Biochemist: A tryptophan just beyond a run of prolines marks this site on an OB-fold domain-containing protein from a Dehalococcoidia bacterium.

The target reads: MASEGGIRVSALPDRLRLLDEEGARGVLLGWRCRRCDEHFFGDVFLCRSCSDRDLEAVELGARGTLYSYTIVRVPPPGWKGEVPYALGQVELPKGPHVLCRVVDCPPERLRVGMALELTTEVATEDEEGTQSLVYAWRPAGGG

The starting minibinder, our first baseline, reads: GRKEELIKALSEIFEGDEELKKFVKAMVEKRDVEALEQFIDLHEQFGAPEAMRDVRNKFREVFN

A model of the two together, with the target as the first chain:
């Protein structure tokens, strides 16, 4: 599908950097406050903890722990993804939470505290075949 | 208030899904700005930008 001349890009380049051309691997991006060492995912202009403006761009990694989740059974109008779908808040080692889909996991196997790893999925495709990828979580591979 | 209007807008979009309504209501009550923005972003990215338009406007009113 994607190999026929389409290119893959991050739909949210300030939050997800793709690590290969296929977009199969990625890393989450964020900010570290140099004053208090608090970490943030998403757009911040100053530290939400101490209000300092000295922020450093950092990689936040690609692994986390399921903090909370829900299974969505009634999607909004226009939704193009699978139904039902799992949404999870995932806690990164540096502290920030990241909310997105949890994939590759039957709903009955979701557990608060389970180890997750980052993956990507195609959210949209334009008429030229360019695929926009978003971040998602899946159960961490044991091997 | 404006938080209640945001909760109502979210609840109307997901009518019939009581567990999701509890999930999103909790995020609003806790003022979890990042989770709410990510929730809206996700649904816009998966083909529902029109459904999320009112929610995003109300989100900005509560948290800006």
């Amino acid at each position: 599908m994607a190999s026929e001349g389409g290119i893959r890009v991050s739909a949210l380049p300030d939050r997800l950097r793709l690590l290969d051309e296929e977009g199969a691997r990625g890393v989450l991006l964020g900010w570290r406050c140099r004053r208090c060492d608090e970490h943030f995912f998403g757009d911040v202009f100053l530290c939400r903890s101490c209000s300092d403006r000295d922020l450093e761009a950092v990689e936040l990694g690609a692994r986390g722990t399921l903090y909370s989740y829900t299974i969505v059974r009634v999607p909004p109008p226009g939704w193009k993804g699978e139904v039902p779908y799992a949404l999870g808040q995932v806690e990164l080692p540096k502290g920030p939470h990241v909310l997105c889909r949890v994939v590759d996991c039957p709903p009955e196997r979701l557990r608060v505290g389970m180890a997750l790893e980052l993956t990507t999925e195609v959210a949209t495709e334009d008429e030229e075949g360019t695929q926009s990828l978003v971040y998602a979580w899946r159960p961490a591979g044991g091997g | 208030g404006r938080k209640e209007e945001l909760i109502k807008a979210l609840s109307e979009i997901f009518e019939g899904d009581e567990e999701l309504k509890k999930f999103v209501k909790a995020m609003v009550e806790k003022r979890d700005v990042e989770a709410l923005e990510q929730f809206i972003d996700l649904h816009e990215q998966f083909g529902a930008p029109e459904a999320m338009r009112d929610v995003r406007n109300k989100f900005r009113e509560v948290f800006n």

Structural biologist: The structures, and the effect of each substitution, are computed predictions rather than measurements.

Biochemist: In binder helix 3, Q38 hydrogen-bonds to the target's L99 backbone, while L42 and F46 lie against target W79. Does Q38Y+L42W+F46N attach better?

Structural biologist: No, it is predicted to attach less well. Y38 bonds to other backbone groups, and binder D17 lets go of target R73 and V74. The bulkier rings may unseat the binder.

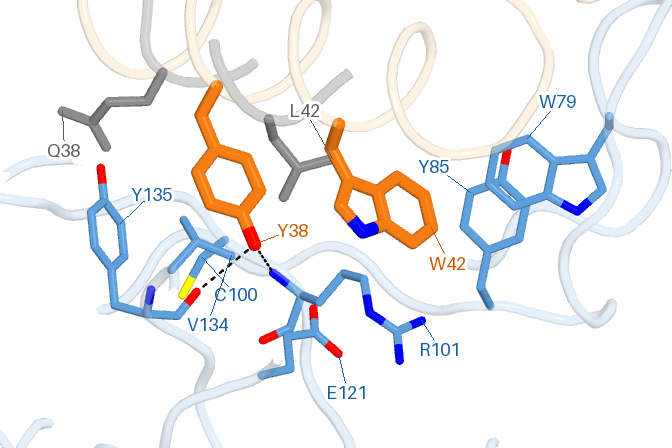
Q38Y and L42W near target W79, R101 and Y135, with old side chains gray, new ones orange and target residues blue. Here and below, any dashes link polar atoms that lie close in one sampled model; the description keeps to bonds found in a majority of the models.

Biochemist: Binder I13 touches target P76, F23 covers the S68–T70 strand and L99, and D32 bonds to Q89. Does I13E+F23M+D32E damage binding?

Structural biologist: It does; predicted binding suffers. M23 keeps only target T70, and both glutamates make marginal contact, so lost packing is a plausible cause.

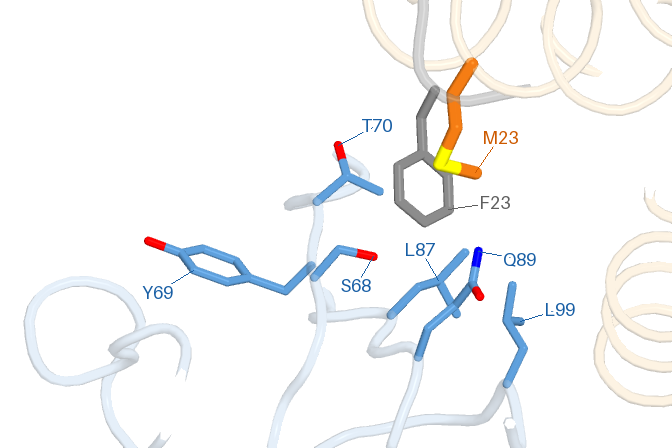
F23M beside target S68, Y69, T70 and L99.

Biochemist: Binder E19 grazes target T70, and M52 in helix 4 rests on P76. Does E19Q+M52L outperform the baseline?

Structural biologist: No, it underperforms in the prediction. Q19 changes little, but L52 loses the proline, perhaps because leucine lacks methionine's reach.

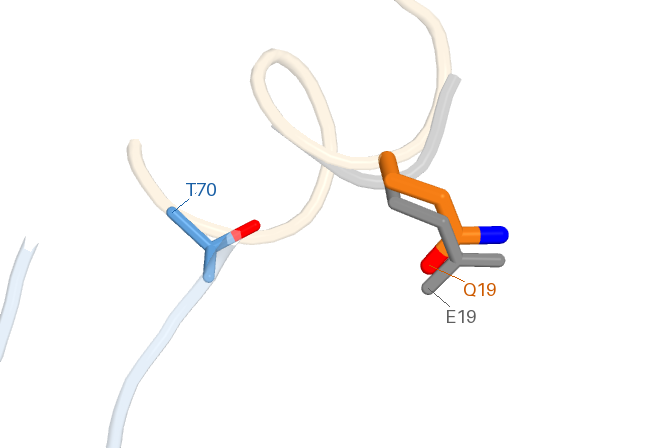
E19Q beside target T70.

Biochemist: Binder E15 skims target V74, A35 skims Q89 and L99, and Q38 contacts F41 and L99. Is E15Q+A35M+Q38T likely to strengthen binding?

Structural biologist: No, it is expected to weaken it greatly. T38 keeps the backbone bond and M35 spreads over target Q89 and H97–L99, but binder D17 loses target V74. Crowding may be responsible.

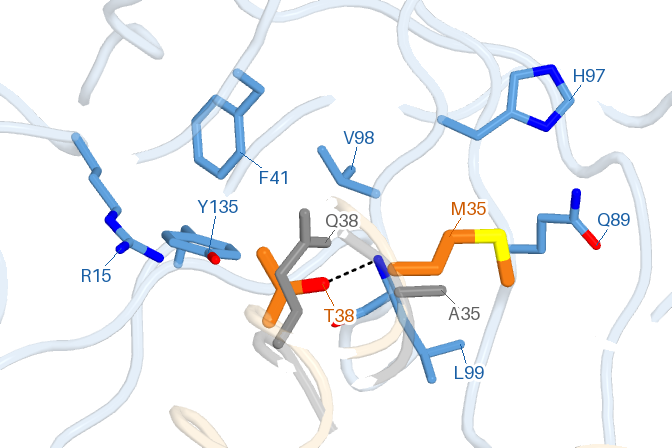
Q38T and A35M near target F41, H97 and L99.

Biochemist: Binder L20 in helix 2 touches target V72, while A35 brushes Q89 and A51 brushes P77. Does L20T+A35D+A51E attach better?

Structural biologist: Yes, it is predicted to attach better, and becomes the baseline. T20 hydrogen-bonds to target T70, D35 bonds to Q89 and H97, and E51 leans on P77. Binder M27 also gains contacts. Pairing the strands' polar side chains may help, though no substitution earns credit alone.

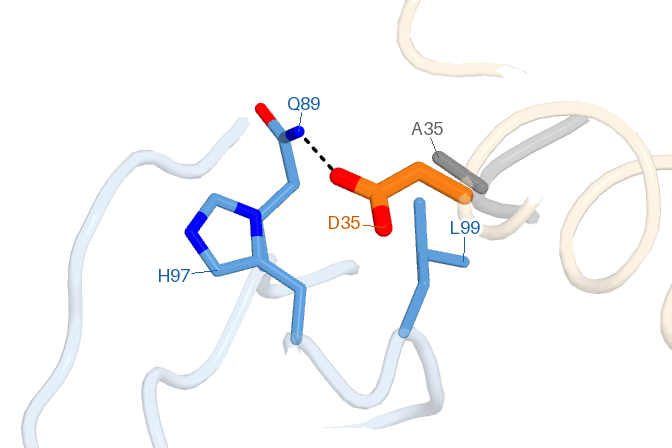
A35D beside target Q89, H97 and L99.

Biochemist: Binder E37 has no steady partner, and Q45 grazes target A123 and V134. Does E37L+Q45L damage binding?

Structural biologist: It doesn't; predicted binding is stable, and a tie leaves the baseline unchanged. L45 settles against target A11, A123 and V134, but binder L42 loses contacts, possibly cancelling the gain.

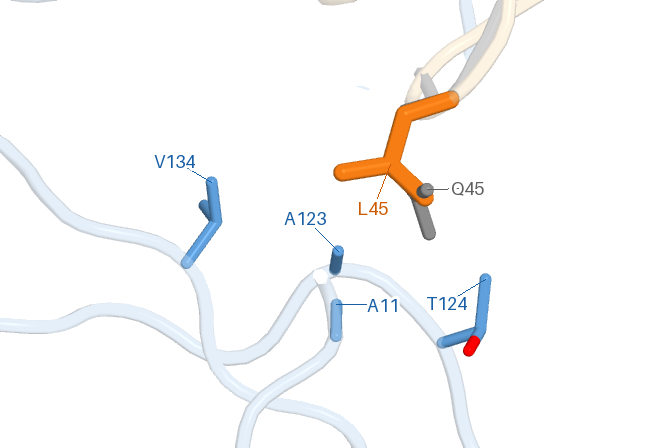
Q45L near target A11, A123 and V134.

Biochemist: In binder helix 2, E19 skims target T70, and M27 covers Q89 and L99. Does E19Y+M27Q outperform the baseline?

Structural biologist: No, its predicted binding is far poorer. Y19 reaches target V74, Q27 loses contact, and the binder shifts position. Either the new ring or the lost hydrophobic packing could drive that.

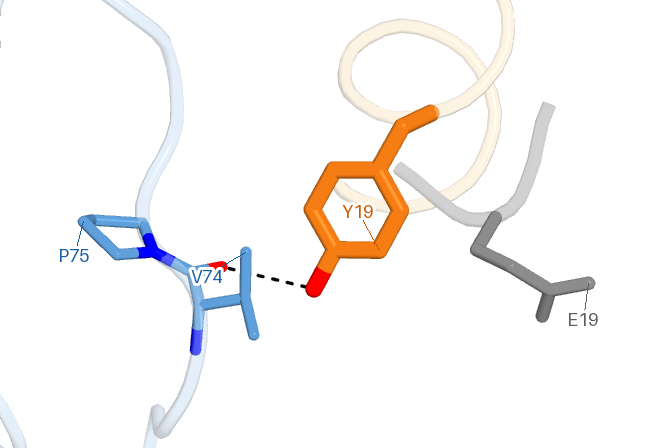
E19Y near target V74 and P75, with the old binder laid onto the new pose.

Biochemist: Binder I13 meets target P76, L42 meets W79, L87 and C100, and loop residue A48 brushes G78. Is I13M+L42F+A48V likely to strengthen binding?

Structural biologist: No, the prediction is neutral. M13 keeps its contact, F42 adds target Y85 and R101, and V48 meets G78. Losing binder F46's backbone bond to target K80 may offset this.

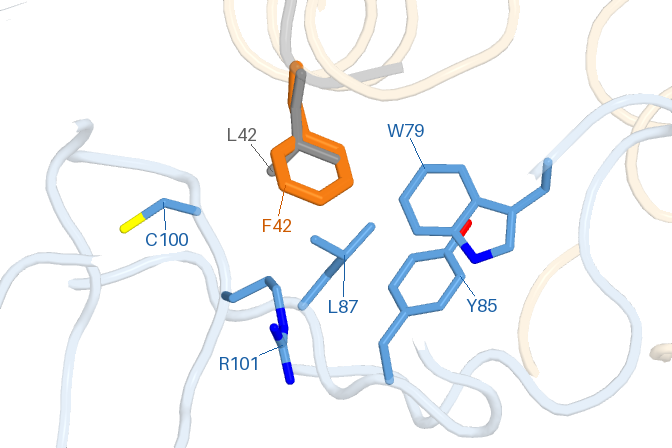
L42F among target W79, Y85, L87 and R101.

Biochemist: Binder M27 lies on target Q89 and L99, and A48 hardly reaches G78 and K80. Does M27L+A48F attach better?

Structural biologist: No, it attaches less well as modelled. L27 keeps both partners and F48 presses on the loop, but binder L42 loses target W79. The added ring might disturb nearby packing.

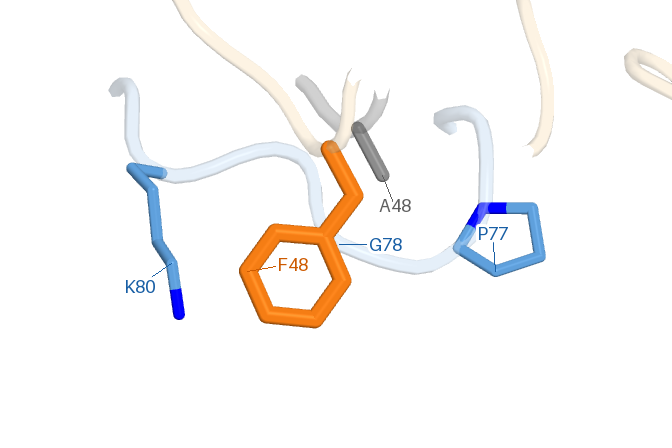
A48F beside target P77, G78 and K80.

Biochemist: Binder I13 rests on target P76, and G16 grazes V74. Does I13Q+G16S damage binding?

Structural biologist: It doesn't; computed binding holds steady. Both contacts persist, suggesting that position 13 needn't be hydrophobic.

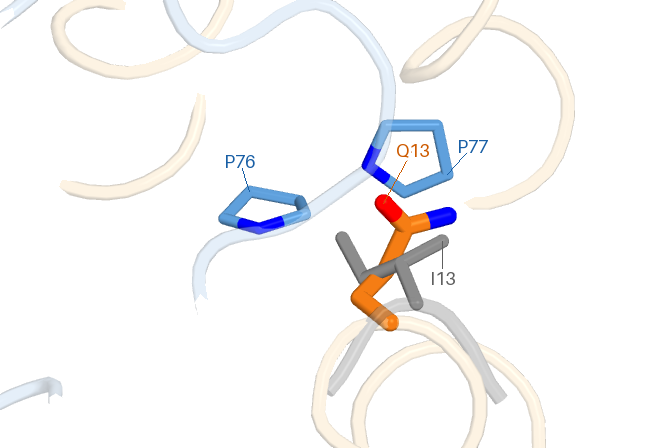
I13Q beside target P76 and P77.

Biochemist: Binder D32 bonds to target Q89, E34 forms a salt bridge with R48, and F39 covers L87 and L99. Does D32L+E34M+F39M outperform the baseline?

Structural biologist: No, they are predicted to perform alike. Both polar links vanish and M39 keeps only target L99, but M34's packing against target G42, V44 and R48 may compensate.

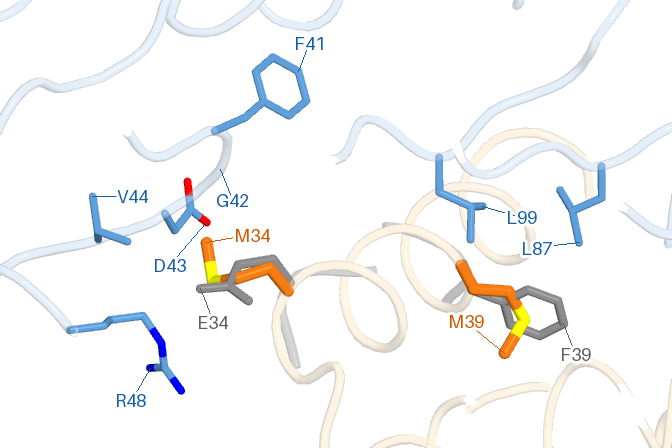
E34M and F39M near target V44, R48, L87 and L99.

Biochemist: Binder D35 bonds to target Q89 and H97, and L42 touches W79 and L87. Is D35A+L42F likely to strengthen binding?

Structural biologist: No, it is expected to be neutral. A35 gives up both bonds, while F42 again adds target Y85 and R101. Either these changes balance or the bonds contribute little.

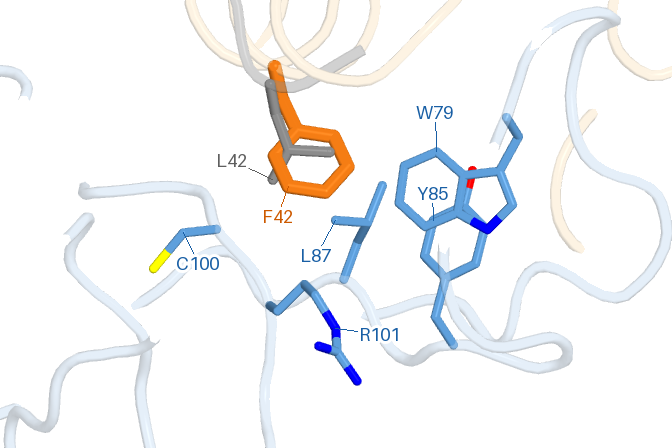
L42F near target W79, Y85 and R101.

Biochemist: Binder loop residue D17 bonds to the target's R73 and V74 backbone, F23 spans the strands, and A48 skims G78. Does D17G+F23H+A48Q attach better?

Structural biologist: No, it is predicted to attach far less well. H23 bonds to target Y69 and Q89 but leaves S68 and L99, Q48 meets G78, and G17 loses both bonds. The new contacts apparently cannot replace those lost.

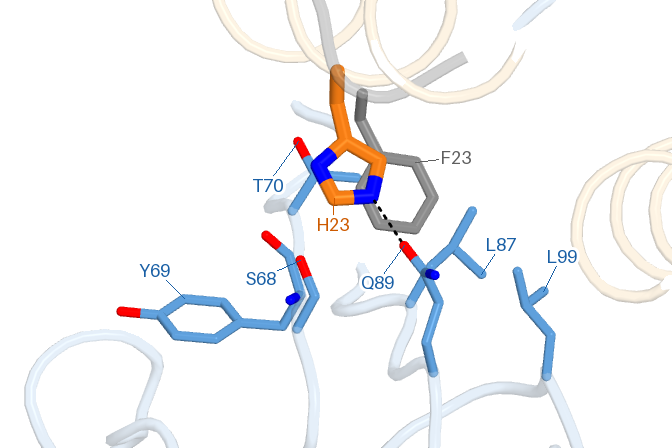
F23H beside target Y69, T70 and Q89.

Biochemist: Binder I13 sits on target P76, and D41 forms a salt bridge with target R15. Does I13A+D41E damage binding?

Structural biologist: It doesn't; predicted binding improves, making this the baseline. E41 keeps the bridge, A13 mostly withdraws, and binder F14 gains target P75. A smaller neighbour may let F14 settle, or the longer acid may bridge more comfortably.

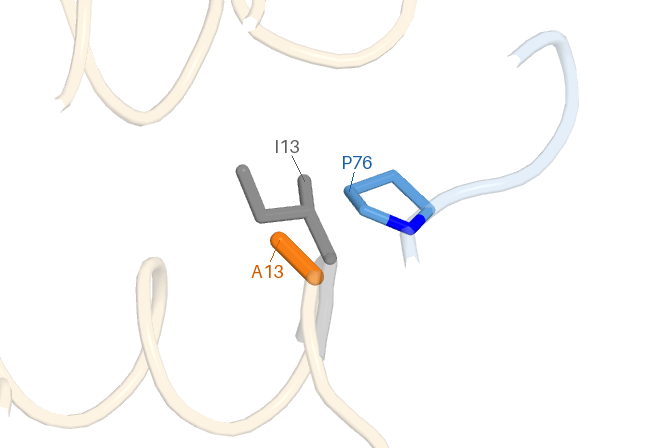
I13A beside target P76.

Biochemist: Binder E15 grazes target V74, D17 holds that loop's backbone, and F23 covers the strands. Does E15K+D17N+F23A outperform the baseline?

Structural biologist: No, it underperforms badly in the prediction. K15 stays peripheral and N17 keeps the backbone bonds, but A23 has no steady contact, making the missing ring the likeliest cause.

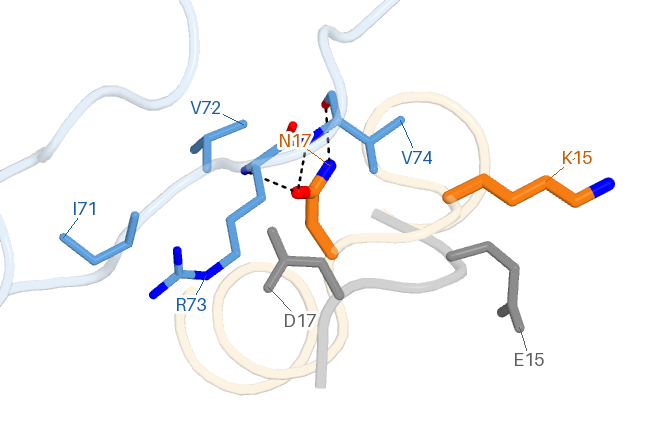
D17N and E15K near target V72, R73 and V74.

Biochemist: Binder D35 bonds to target Q89 and H97, and Q38 to the L99 backbone. Is D35N+Q38V likely to strengthen binding?

Structural biologist: No, much weaker binding is predicted. N35 switches to target L99, and V38 touches only F41. Valine's side chain cannot hydrogen-bond, which may help unravel this polar network.

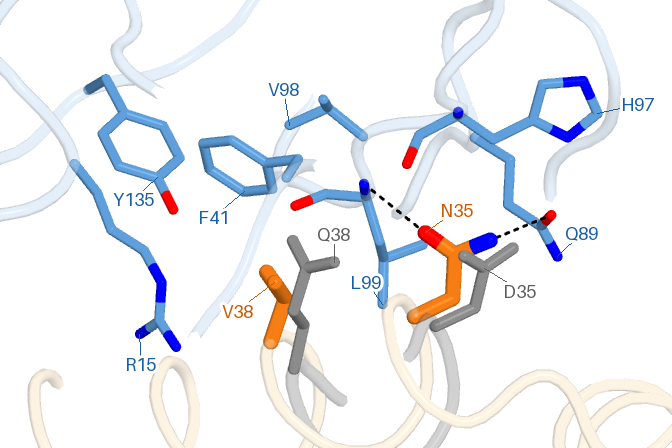
D35N and Q38V near target F41, Q89, H97 and L99.

Biochemist: Binder E15 skims target V74, F39 touches L87 and L99, and L42 touches W79 and L87. Does E15D+F39W+L42R attach better?

Structural biologist: No, it attaches far less well as modelled. D15 stays marginal, W39 keeps only target L87, and R42 turns to V134. This hydrophobic patch probably accommodates a charge poorly, though tryptophan's bulk could contribute.

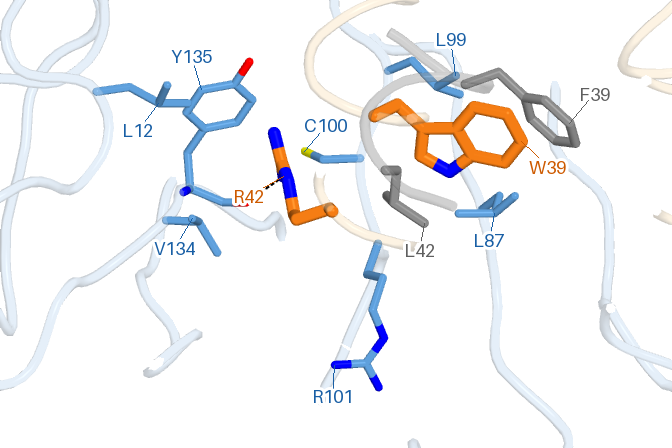
L42R and F39W near target L87, L99 and V134.

Biochemist: Binder A13 brushes target P75 and P76, F23 spans S68–T70, Q89 and L99, and E51 meets P77. Does A13Q+F23I+E51F damage binding?

Structural biologist: It does; predicted binding suffers severely. Q13 stays marginal and F51 adds target G78, but I23 retains only T70, and binder T20 loses its hydrogen bond. Branched isoleucine seems unable to replace a flat ring.

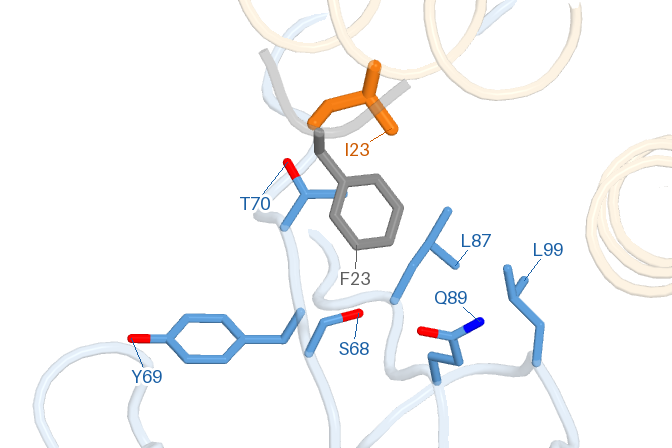
F23I beside target S68, T70, Q89 and L99.

Biochemist: Which design comes out best overall?

Structural biologist: The one carrying I13A+L20T+A35D+D41E+A51E, predicted to bind far better than the start, with a confidently modelled interface: GRKEELIKALSEAFEGDEETKKFVKAMVEKRDVEDLEQFIELHEQFGAPEEMRDVRNKFREVFN

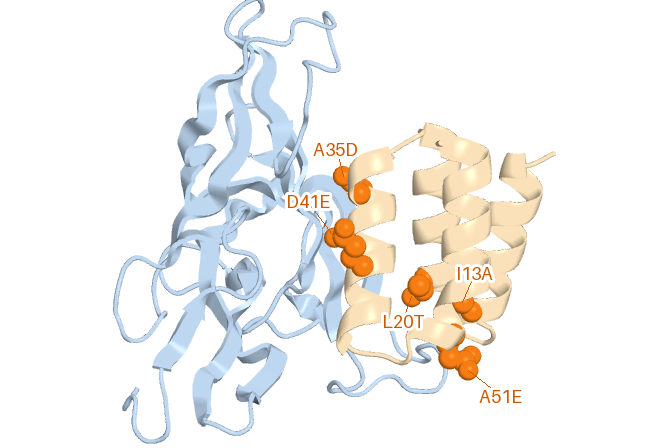
The final complex, with the target pale blue, the binder pale orange and side chains that differ from the start as orange spheres.

Biochemist: What does this target want from a binder?

Structural biologist: The predictions favor a hydrophobic centre edged with hydrogen bonds, although grouped substitutions leave individual roles inferred. On the target's strands, they favor binder F23's flat ring, M27's flexible chain, and Q38 reaching the L99 backbone; every variant replacing one of these fares worse. Binder positions 39 and 42 suit hydrophobic side chains facing target L99, L87 and W79, with methionine tolerated at 39 and phenylalanine at 42.

Around that centre, binder F14, D17, H43 and F46 hold the target's proline-rich loop. Short polar residues at binder 20 and 35 pair with target T70, Q89 and H97, and an acid at 41 meets target R15. Position 13 is permissive. The predictions discourage replacing F23, charging position 42, or adding bulk that gains contacts at the expense of existing ones.